# Shaping a minibinder against a GyrI-like protein

The target is a GyrI-like domain-containing protein from Bacteroidota.

Target sequence: MIPSIKLIPYKKLVGLSLNMSFADNKTAELWRSFMPRRKEIANAISNDLYSLQVYSENFFSQFNPTTEFTKWALVEVTDFNEVPEGMQMFTLPEGQYAVFNYRGSSAKGAEVMGYILQEWLPQSGYQLDNRPHFEVLGEKYKNNSDESEEEIWIPIR

The starting binder has 63 residues: FNEFLSTISATPEQRKKILEEIKNKPQAISPEFAVFMFAEKNKIKISEKDLKELAEEFVKLQQ

Co-folded model of the target and the binder:
Amino acid sequence: MIPSIKLIPYKKLVGLSLNMSFADNKTAELWRSFMPRRKEIANAISNDLYSLQVYSENFFSQFNPTTEFTKWALVEVTDFNEVPEGMQMFTLPEGQYAVFNYRGSSAKGAEVMGYILQEWLPQSGYQLDNRPHFEVLGEKYKNNSDESEEEIWIPIR
Amino acid sequence: FNEFLSTISATPEQRKKILEEIKNKPQAISPEFAVFMFAEKNKIKISEKDLKELAEEFVKLQQ
């Protein structure tokens, strides 16, 4: 799996967040909270969904599966003038990413993450940058399907 | 992932499988991450003690 290298400007996003860990993953709970309210966001740029993780600087280098990180379910918006009650604003900083086009089910998510972080990254000439990691779930994303396609965005420097 | 860390230690056979799967892999971000991801890939529940001990053993095998 060979990534594209992309430099993107900052993004304005709106959604919900939840603290969790690898040992106590609450991703399903987060999305169950967000998806019924998605259409409350009147100024979404597209139908793309952003699954985003904010990690501490040493999260992976000093890895412990009980260490908490913040996960976000988000959509990109034109501005922050119409943020629904109880939702939060998120500004994704500009920067460089390795972008992997993944085809397969979410059941292989851990295997793909392991490949990227343990095999590709050490041999890439890049280092992780302390910015959010995220996946873009577009029109080809399919829940529980081997035909599902998504983008995996890894912050690099 | 909710039940990945267990209060029950992995069996000797499970621990050996994890170590054999990772001993020839390039060291990536950290030994703990490598152990955790291989245990998860193989559906092996490990305790926090297992994770630390396997990570230490993995480092020794890389030397």

The site spans helices and loops of the target. It offers aromatic rings at Phe22, Phe60 and Phe63, further nonpolar surface at Pro65, Ala110, Met113 and Leu117, and polar side chains such as Glu111 and Gln118.

All structures and binding outcomes here are computed predictions, and none has been measured. Each design is made from, and compared with, the best one so far, called the reference. Mutations always refer to the binder.

## The central loop and the adjoining helix

What happens when the starting binder takes Lys16Arg/Ala28Leu/Ser30Asp/Gln62Asn?

Prediction: affinity falls sharply, and the start remains the reference. The binder's Ser30 originally hydrogen-bonds to the backbone of target Phe60 and rests against Ser61. Binder Ala28 only grazes the target, and positions 16 and 62 make no stable contact. The mutant cannot be placed reliably. A charged aspartate may suit the serine's place poorly, but these four mutations cannot be told apart.

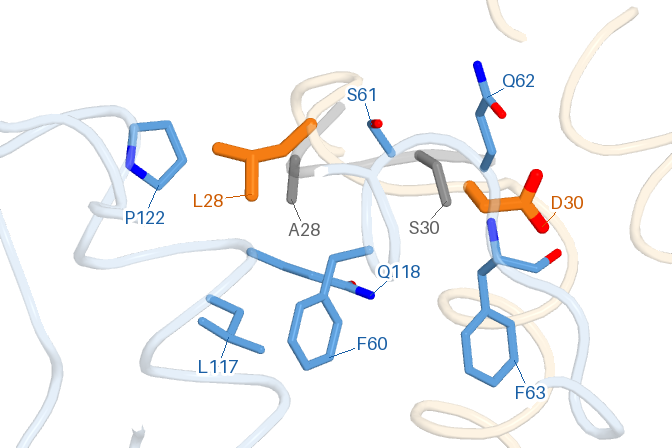
Ser30Asp and Ala28Leu near target Phe60, Ser61, Leu117 and Pro122, with old side chains gray, new ones orange and target residues blue. Throughout, dashed lines are the polar contacts of just the one model drawn; the text goes by what most predictions agree on, which may be fewer bonds.

Does moving one methyl group in this loop, with Ile29Leu, matter?

Prediction: affinity rises, and this design becomes the reference. Leucine keeps the isoleucine's contacts with target Phe60 and Leu117 and also reaches Leu128, although binder Phe1 loses target Ala110. Branching farther from the backbone probably fits this hydrophobic patch better.

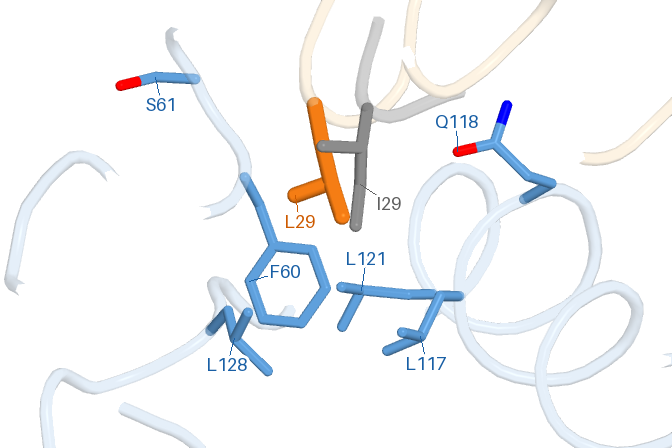
Ile29Leu among target Phe60, Leu117, Leu121 and Leu128.

What about exchanging one ring for another in helix 2, with Phe33His?

Prediction: affinity falls steeply, so phenylalanine stays. Binder Phe33 lies against target Phe60, Phe63, Leu117 and Gln118, whereas the histidine design has no dependable bound arrangement. The smaller, more polar ring is probably a poor partner for such oily surroundings.

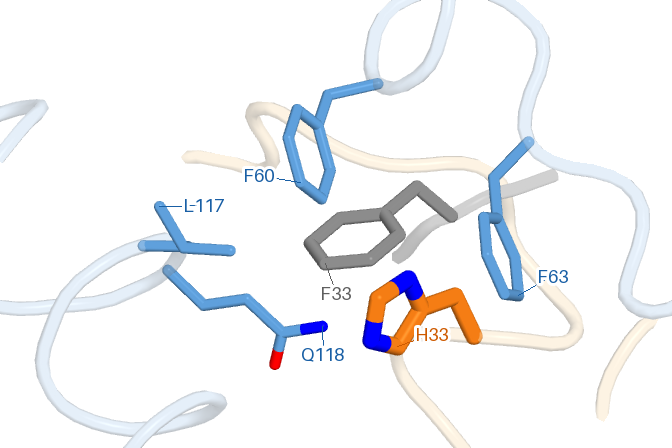
Phe33His beside target Phe60, Phe63, Leu117 and Gln118.

## Facing the target's loops

How does the binder respond to Phe4Tyr/Ile8Lys/Glu48Met?

Prediction: affinity rises, and all three mutations are carried forward. In helix 3, Glu48 only brushes target Asn64, while Met48 settles on target Pro65. In the binder's N-terminal loop, Tyr4 gives up the phenylalanine's contacts with target Phe22 and Ala23, and position 8 makes no stable contact either way. Binder Phe1 now meets target Phe22, Ala110 and Met113. The new nonpolar packing may explain the gain, though no single mutation can claim it.

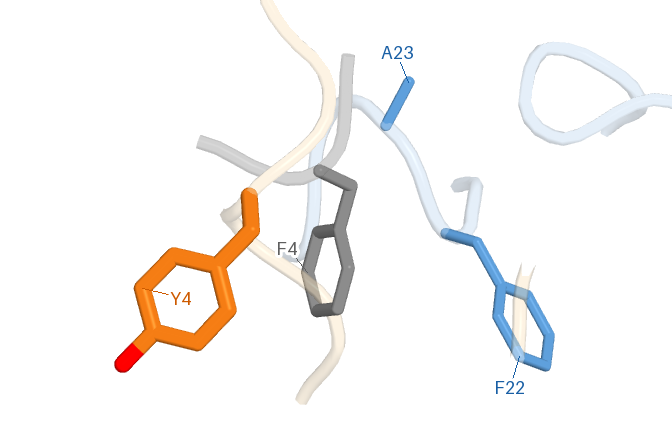
Phe4Tyr with target Phe22 and Ala23.

What does the same glutamate-to-methionine exchange do in helix 2, as Glu32Met?

Prediction: affinity falls, and the reference keeps Glu32. The glutamate leans on target Phe63, while methionine touches Asn64 instead. Leaving the aromatic ring may be the cost, so a greasier side chain need not pack better.

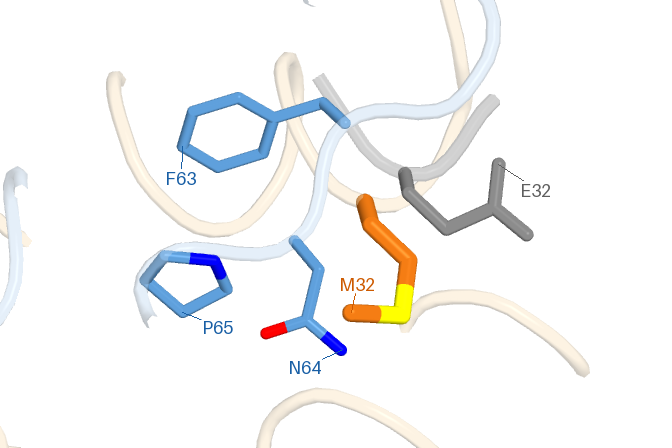
Glu32Met near target Phe63, Asn64 and Pro65.

And if the binder's first residue changes, with Phe1Met?

Prediction: affinity is essentially unchanged, and the mutation is not kept. The ring's packing against target Phe22, Ala110 and Met113 gives way to glancing contact with Ala23 and Asp24. Meanwhile, binder Asn2 gains a hydrogen bond with target Ala23, backbone to backbone, which may offset the loss.

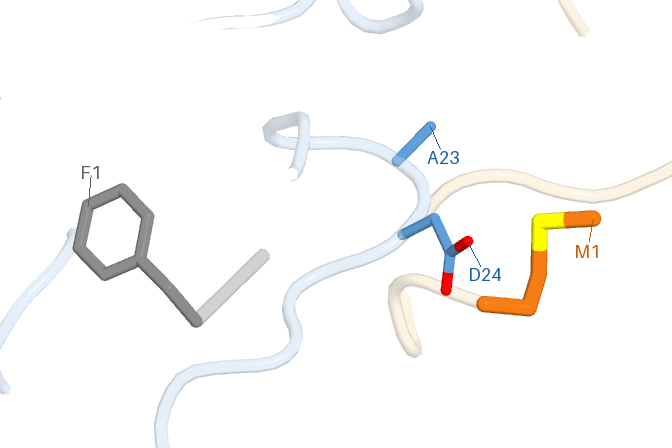
Phe1Met near target Ala23 and Asp24, with the old binder superimposed on the new pose.

What comes of a larger side chain farther along this loop, with Leu5Phe?

Prediction: affinity stays about level, and Leu5 remains. Both side chains cover target Ala23 and Pro65, so the extra bulk seems to add little. Elsewhere, binder Pro26 gains contact with target Pro122, with no evident net benefit.

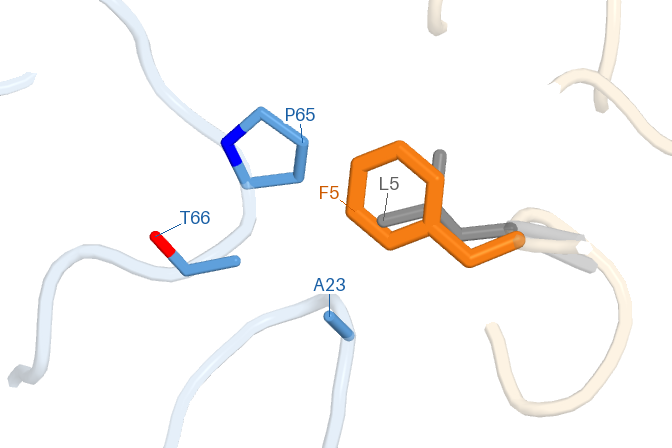
Leu5Phe beside target Ala23, Pro65 and Thr66.

## Around the hydrophobic core

Suppose the central loop is rewritten as Gln27Phe/Ala28Lys/Leu29Gly: what follows?

Prediction: affinity falls, and the reference stands. Binder Phe27 picks up target Gln118, which Ala28 packs against but Lys28 only skims. Gly29 loses the leucine's hold on target Phe60, Leu117 and Leu128, and binder Ser30 loses its hydrogen bond. A new contact between binder Glu40 and target Ala110 does not rescue the design. Removing the leucine side chain is a plausible cause, though it is not tested alone.

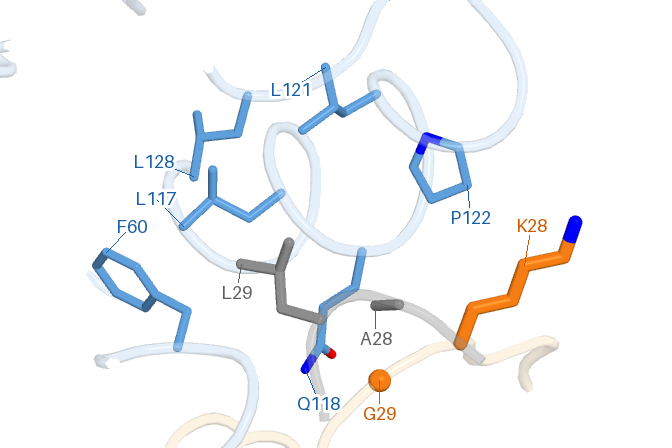
Leu29Gly and Ala28Lys with target Phe60, Leu117, Gln118, Pro122 and Leu128.

How does Leu51Tyr, in helix 3, fare?

Prediction: affinity falls, so leucine is retained. Tyrosine keeps the contact with target Pro65 and adds a hydrogen bond to the backbone of target Phe63. Binder Met37 and Glu40 also gain contacts, but Met48 loses target Pro65 and Ala28 loses target Gln118. The larger ring may shift the interface at a price the hydrogen bond cannot repay.

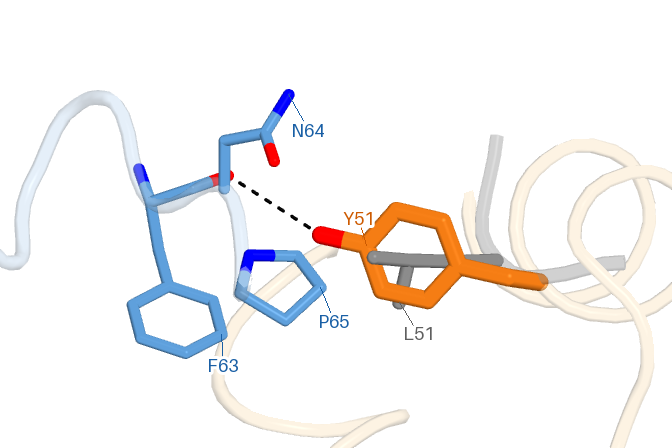
Leu51Tyr beside target Phe63, Asn64 and Pro65.

What is the effect of Phe38Met, in helix 2?

Prediction: affinity rises, giving a new reference. Binder Phe38 scarcely reaches target Gln118, and Met38 has no stable target contact. Binder Phe1 also lets go of target Phe22, Ala110 and Met113. The contacts do not explain this gain.

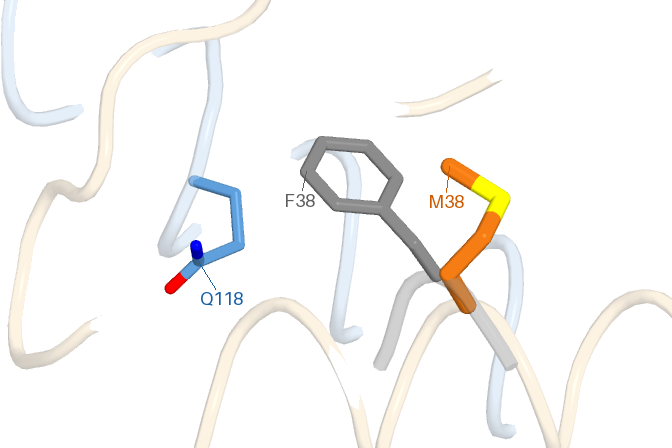
Phe38Met with target Gln118.

Back in the central loop, what does Pro26Met do?

Prediction: affinity falls a long way, and proline stays. In this reference, binder Pro26 rests on target Pro122, while methionine finds no lasting partner. Binder Ala28 also loses target Gln118, and Leu29 loses target Leu128. Proline restricts the backbone, so it may hold these neighbours in position.

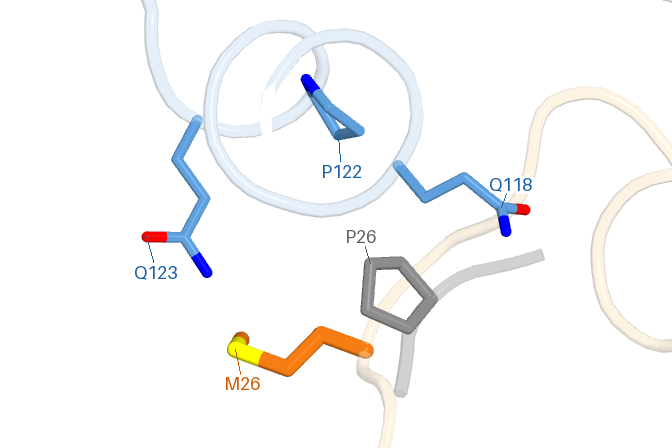
Pro26Met near target Gln118, Pro122 and Gln123.

Are two hydrophobic residues of similar size interchangeable, as in Met37Ile?

Prediction: affinity falls, and Met37 is kept. From helix 2, methionine spans target Ala110 and Met113, but isoleucine reaches only Met113. A long, unbranched chain appears to suit this surface better.

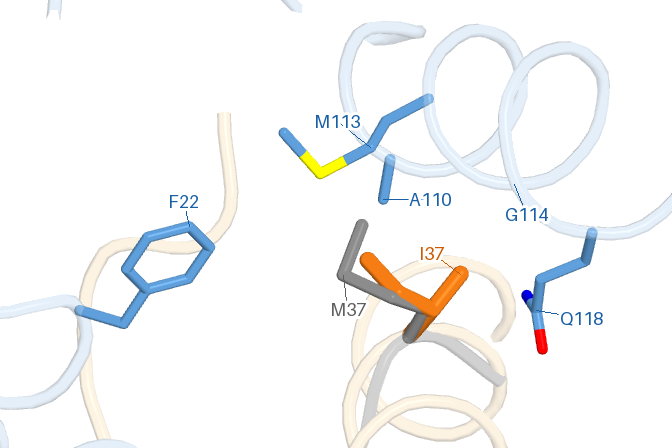
Met37Ile with target Phe22, Ala110, Met113 and Gly114.

## The rim of the interface

Where does Phe1Met/Gln27Ile/Glu40Met/Lys49Glu lead?

Prediction: affinity rises, and all four mutations enter the reference. In helix 2, Met40 packs against target Ala110, which Glu40 only grazes. Binder Met1 meets target Asn25, whereas Phe1 has no stable partner in the preceding reference. Binder positions 27 and 49 end up without lasting target contacts. Methionine against alanine is a sensible nonpolar match, and Phe1Met alone is neutral in an earlier setting, but the gain belongs to the set.

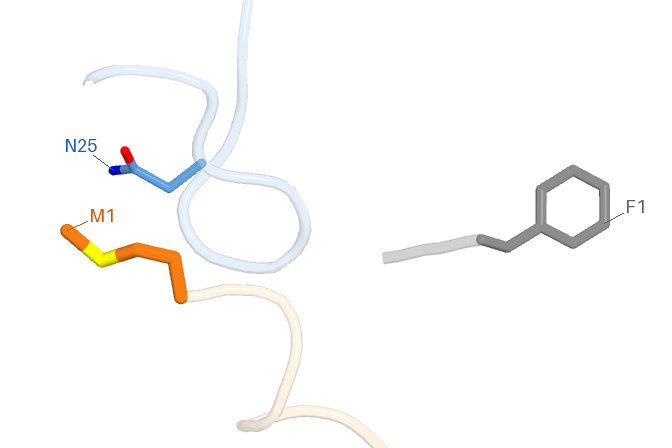
Phe1Met beside target Asn25, with the old binder superimposed on the new pose.

## The aromatic cluster and its neighbours

What should we expect from Lys25Arg/Leu29Glu/Phe33Tyr?

Prediction: affinity falls sharply, and none of these is adopted. Binder Arg25 preserves the lysine's salt bridge with target Glu119. Glu29 keeps target Phe60 but loses Leu117 and Leu128, while Tyr33 keeps the phenylalanine's partners except target Phe22. A charge and a hydroxyl are both costly to bury, so either could contribute.

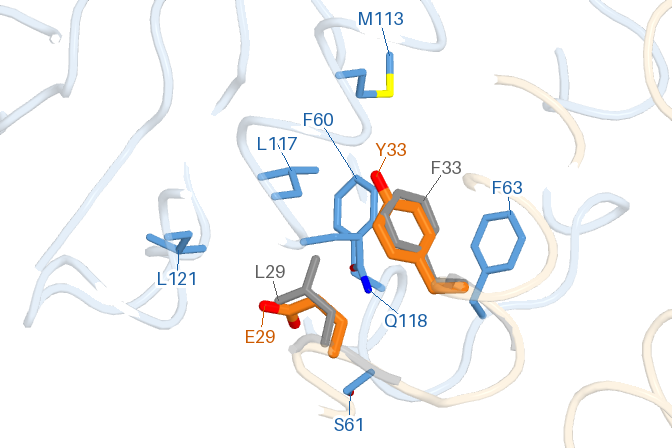
Phe33Tyr and Leu29Glu among target Phe60, Phe63, Leu117 and Gln118.

How does that tyrosine behave in different company, in Pro26Leu/Ala28Ile/Ser30Thr/Phe33Tyr?

Prediction: affinity again falls steeply, leaving the reference in place. Binder Thr30 still touches target Ser61 but lacks the hydrogen bond to Phe60. Ile28 keeps target Pro122 and loses Gln118, Leu26 only skims the target, and Tyr33 again misses target Phe22. Binder Glu32 also leaves target Phe63, and Met37 trades target Met113 for Phe22. The shared tyrosine is suspect, but the loop changes could matter as much.

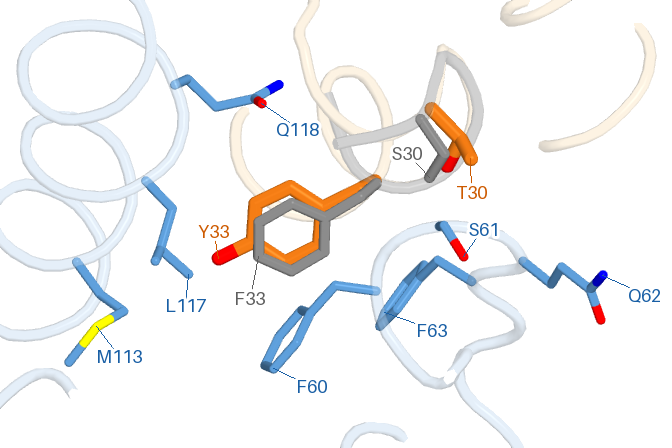
Phe33Tyr and Ser30Thr near target Phe60, Ser61, Phe63 and Leu117.

What results from Ala28Ser/Ala34Leu/Phe36Asn/Met37Leu?

Prediction: affinity falls by a wide margin, and the design is set aside. Binder Ser28 adds a hydrogen bond to the backbone of target Leu117, and Leu34 takes up target Gln118 as Phe33 loses it. Asn36 keeps target Phe63 but gives up Phe22 and Pro65, while Leu37, like isoleucine, misses target Ala110. Lost hydrophobic packing probably outweighs the additions.

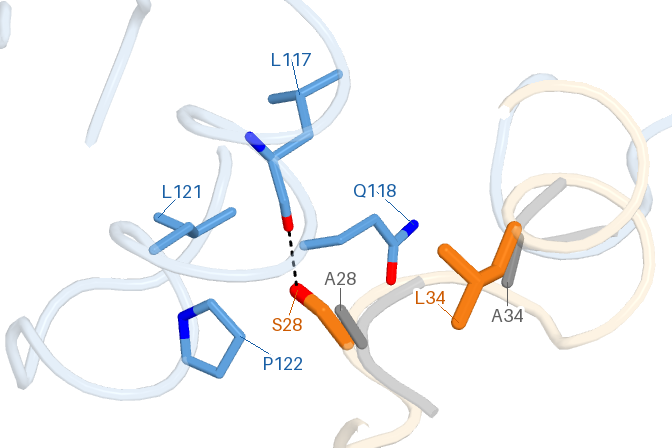
Ala28Ser and Ala34Leu with target Leu117, Gln118, Leu121 and Pro122.

## What the site asks of a binder

The best design carries Phe1Met/Phe4Tyr/Ile8Lys/Gln27Ile/Ile29Leu/Phe38Met/Glu40Met/Glu48Met/Lys49Glu. Its predicted affinity is far above that of the start, and its interface is modelled with confidence.

Final sequence: MNEYLSTKSATPEQRKKILEEIKNKPIALSPEFAVFMMAMKNKIKISMEDLKELAEEFVKLQQ

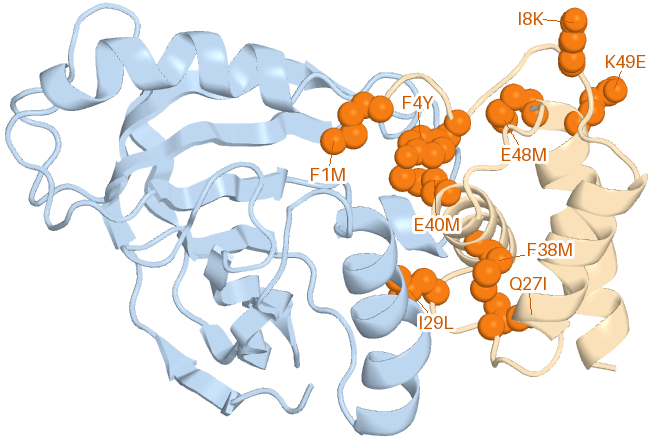
The final complex, with the target pale blue, the binder pale orange and side chains that differ from the start as orange spheres.

The predictions favor a closely fitted hydrophobic core. Binder Leu29 meets target Phe60, Leu117 and Leu128, binder Phe33 and Phe36 join the target's phenylalanines, and the unbranched Met37 spans target Ala110 and Met113. Single mutations support the choices at positions 29, 33 and 37, while the case for Phe36 rests on its contacts and one combined design.

Around that core, they favor the binder's rigid Pro26, Glu32 against target Phe63 and Leu51 against target Pro65. A small Ala28, a hydrogen-bonding Ser30 and methionines at 40 and 48 also appear useful, though these change only in groups. Binder positions 1 and 5 tolerate either an aromatic or an aliphatic side chain.

The predictions argue against polar or charged groups in the core, shortening the side chains that fill it, and accepting a new hydrogen bond at the expense of existing nonpolar packing.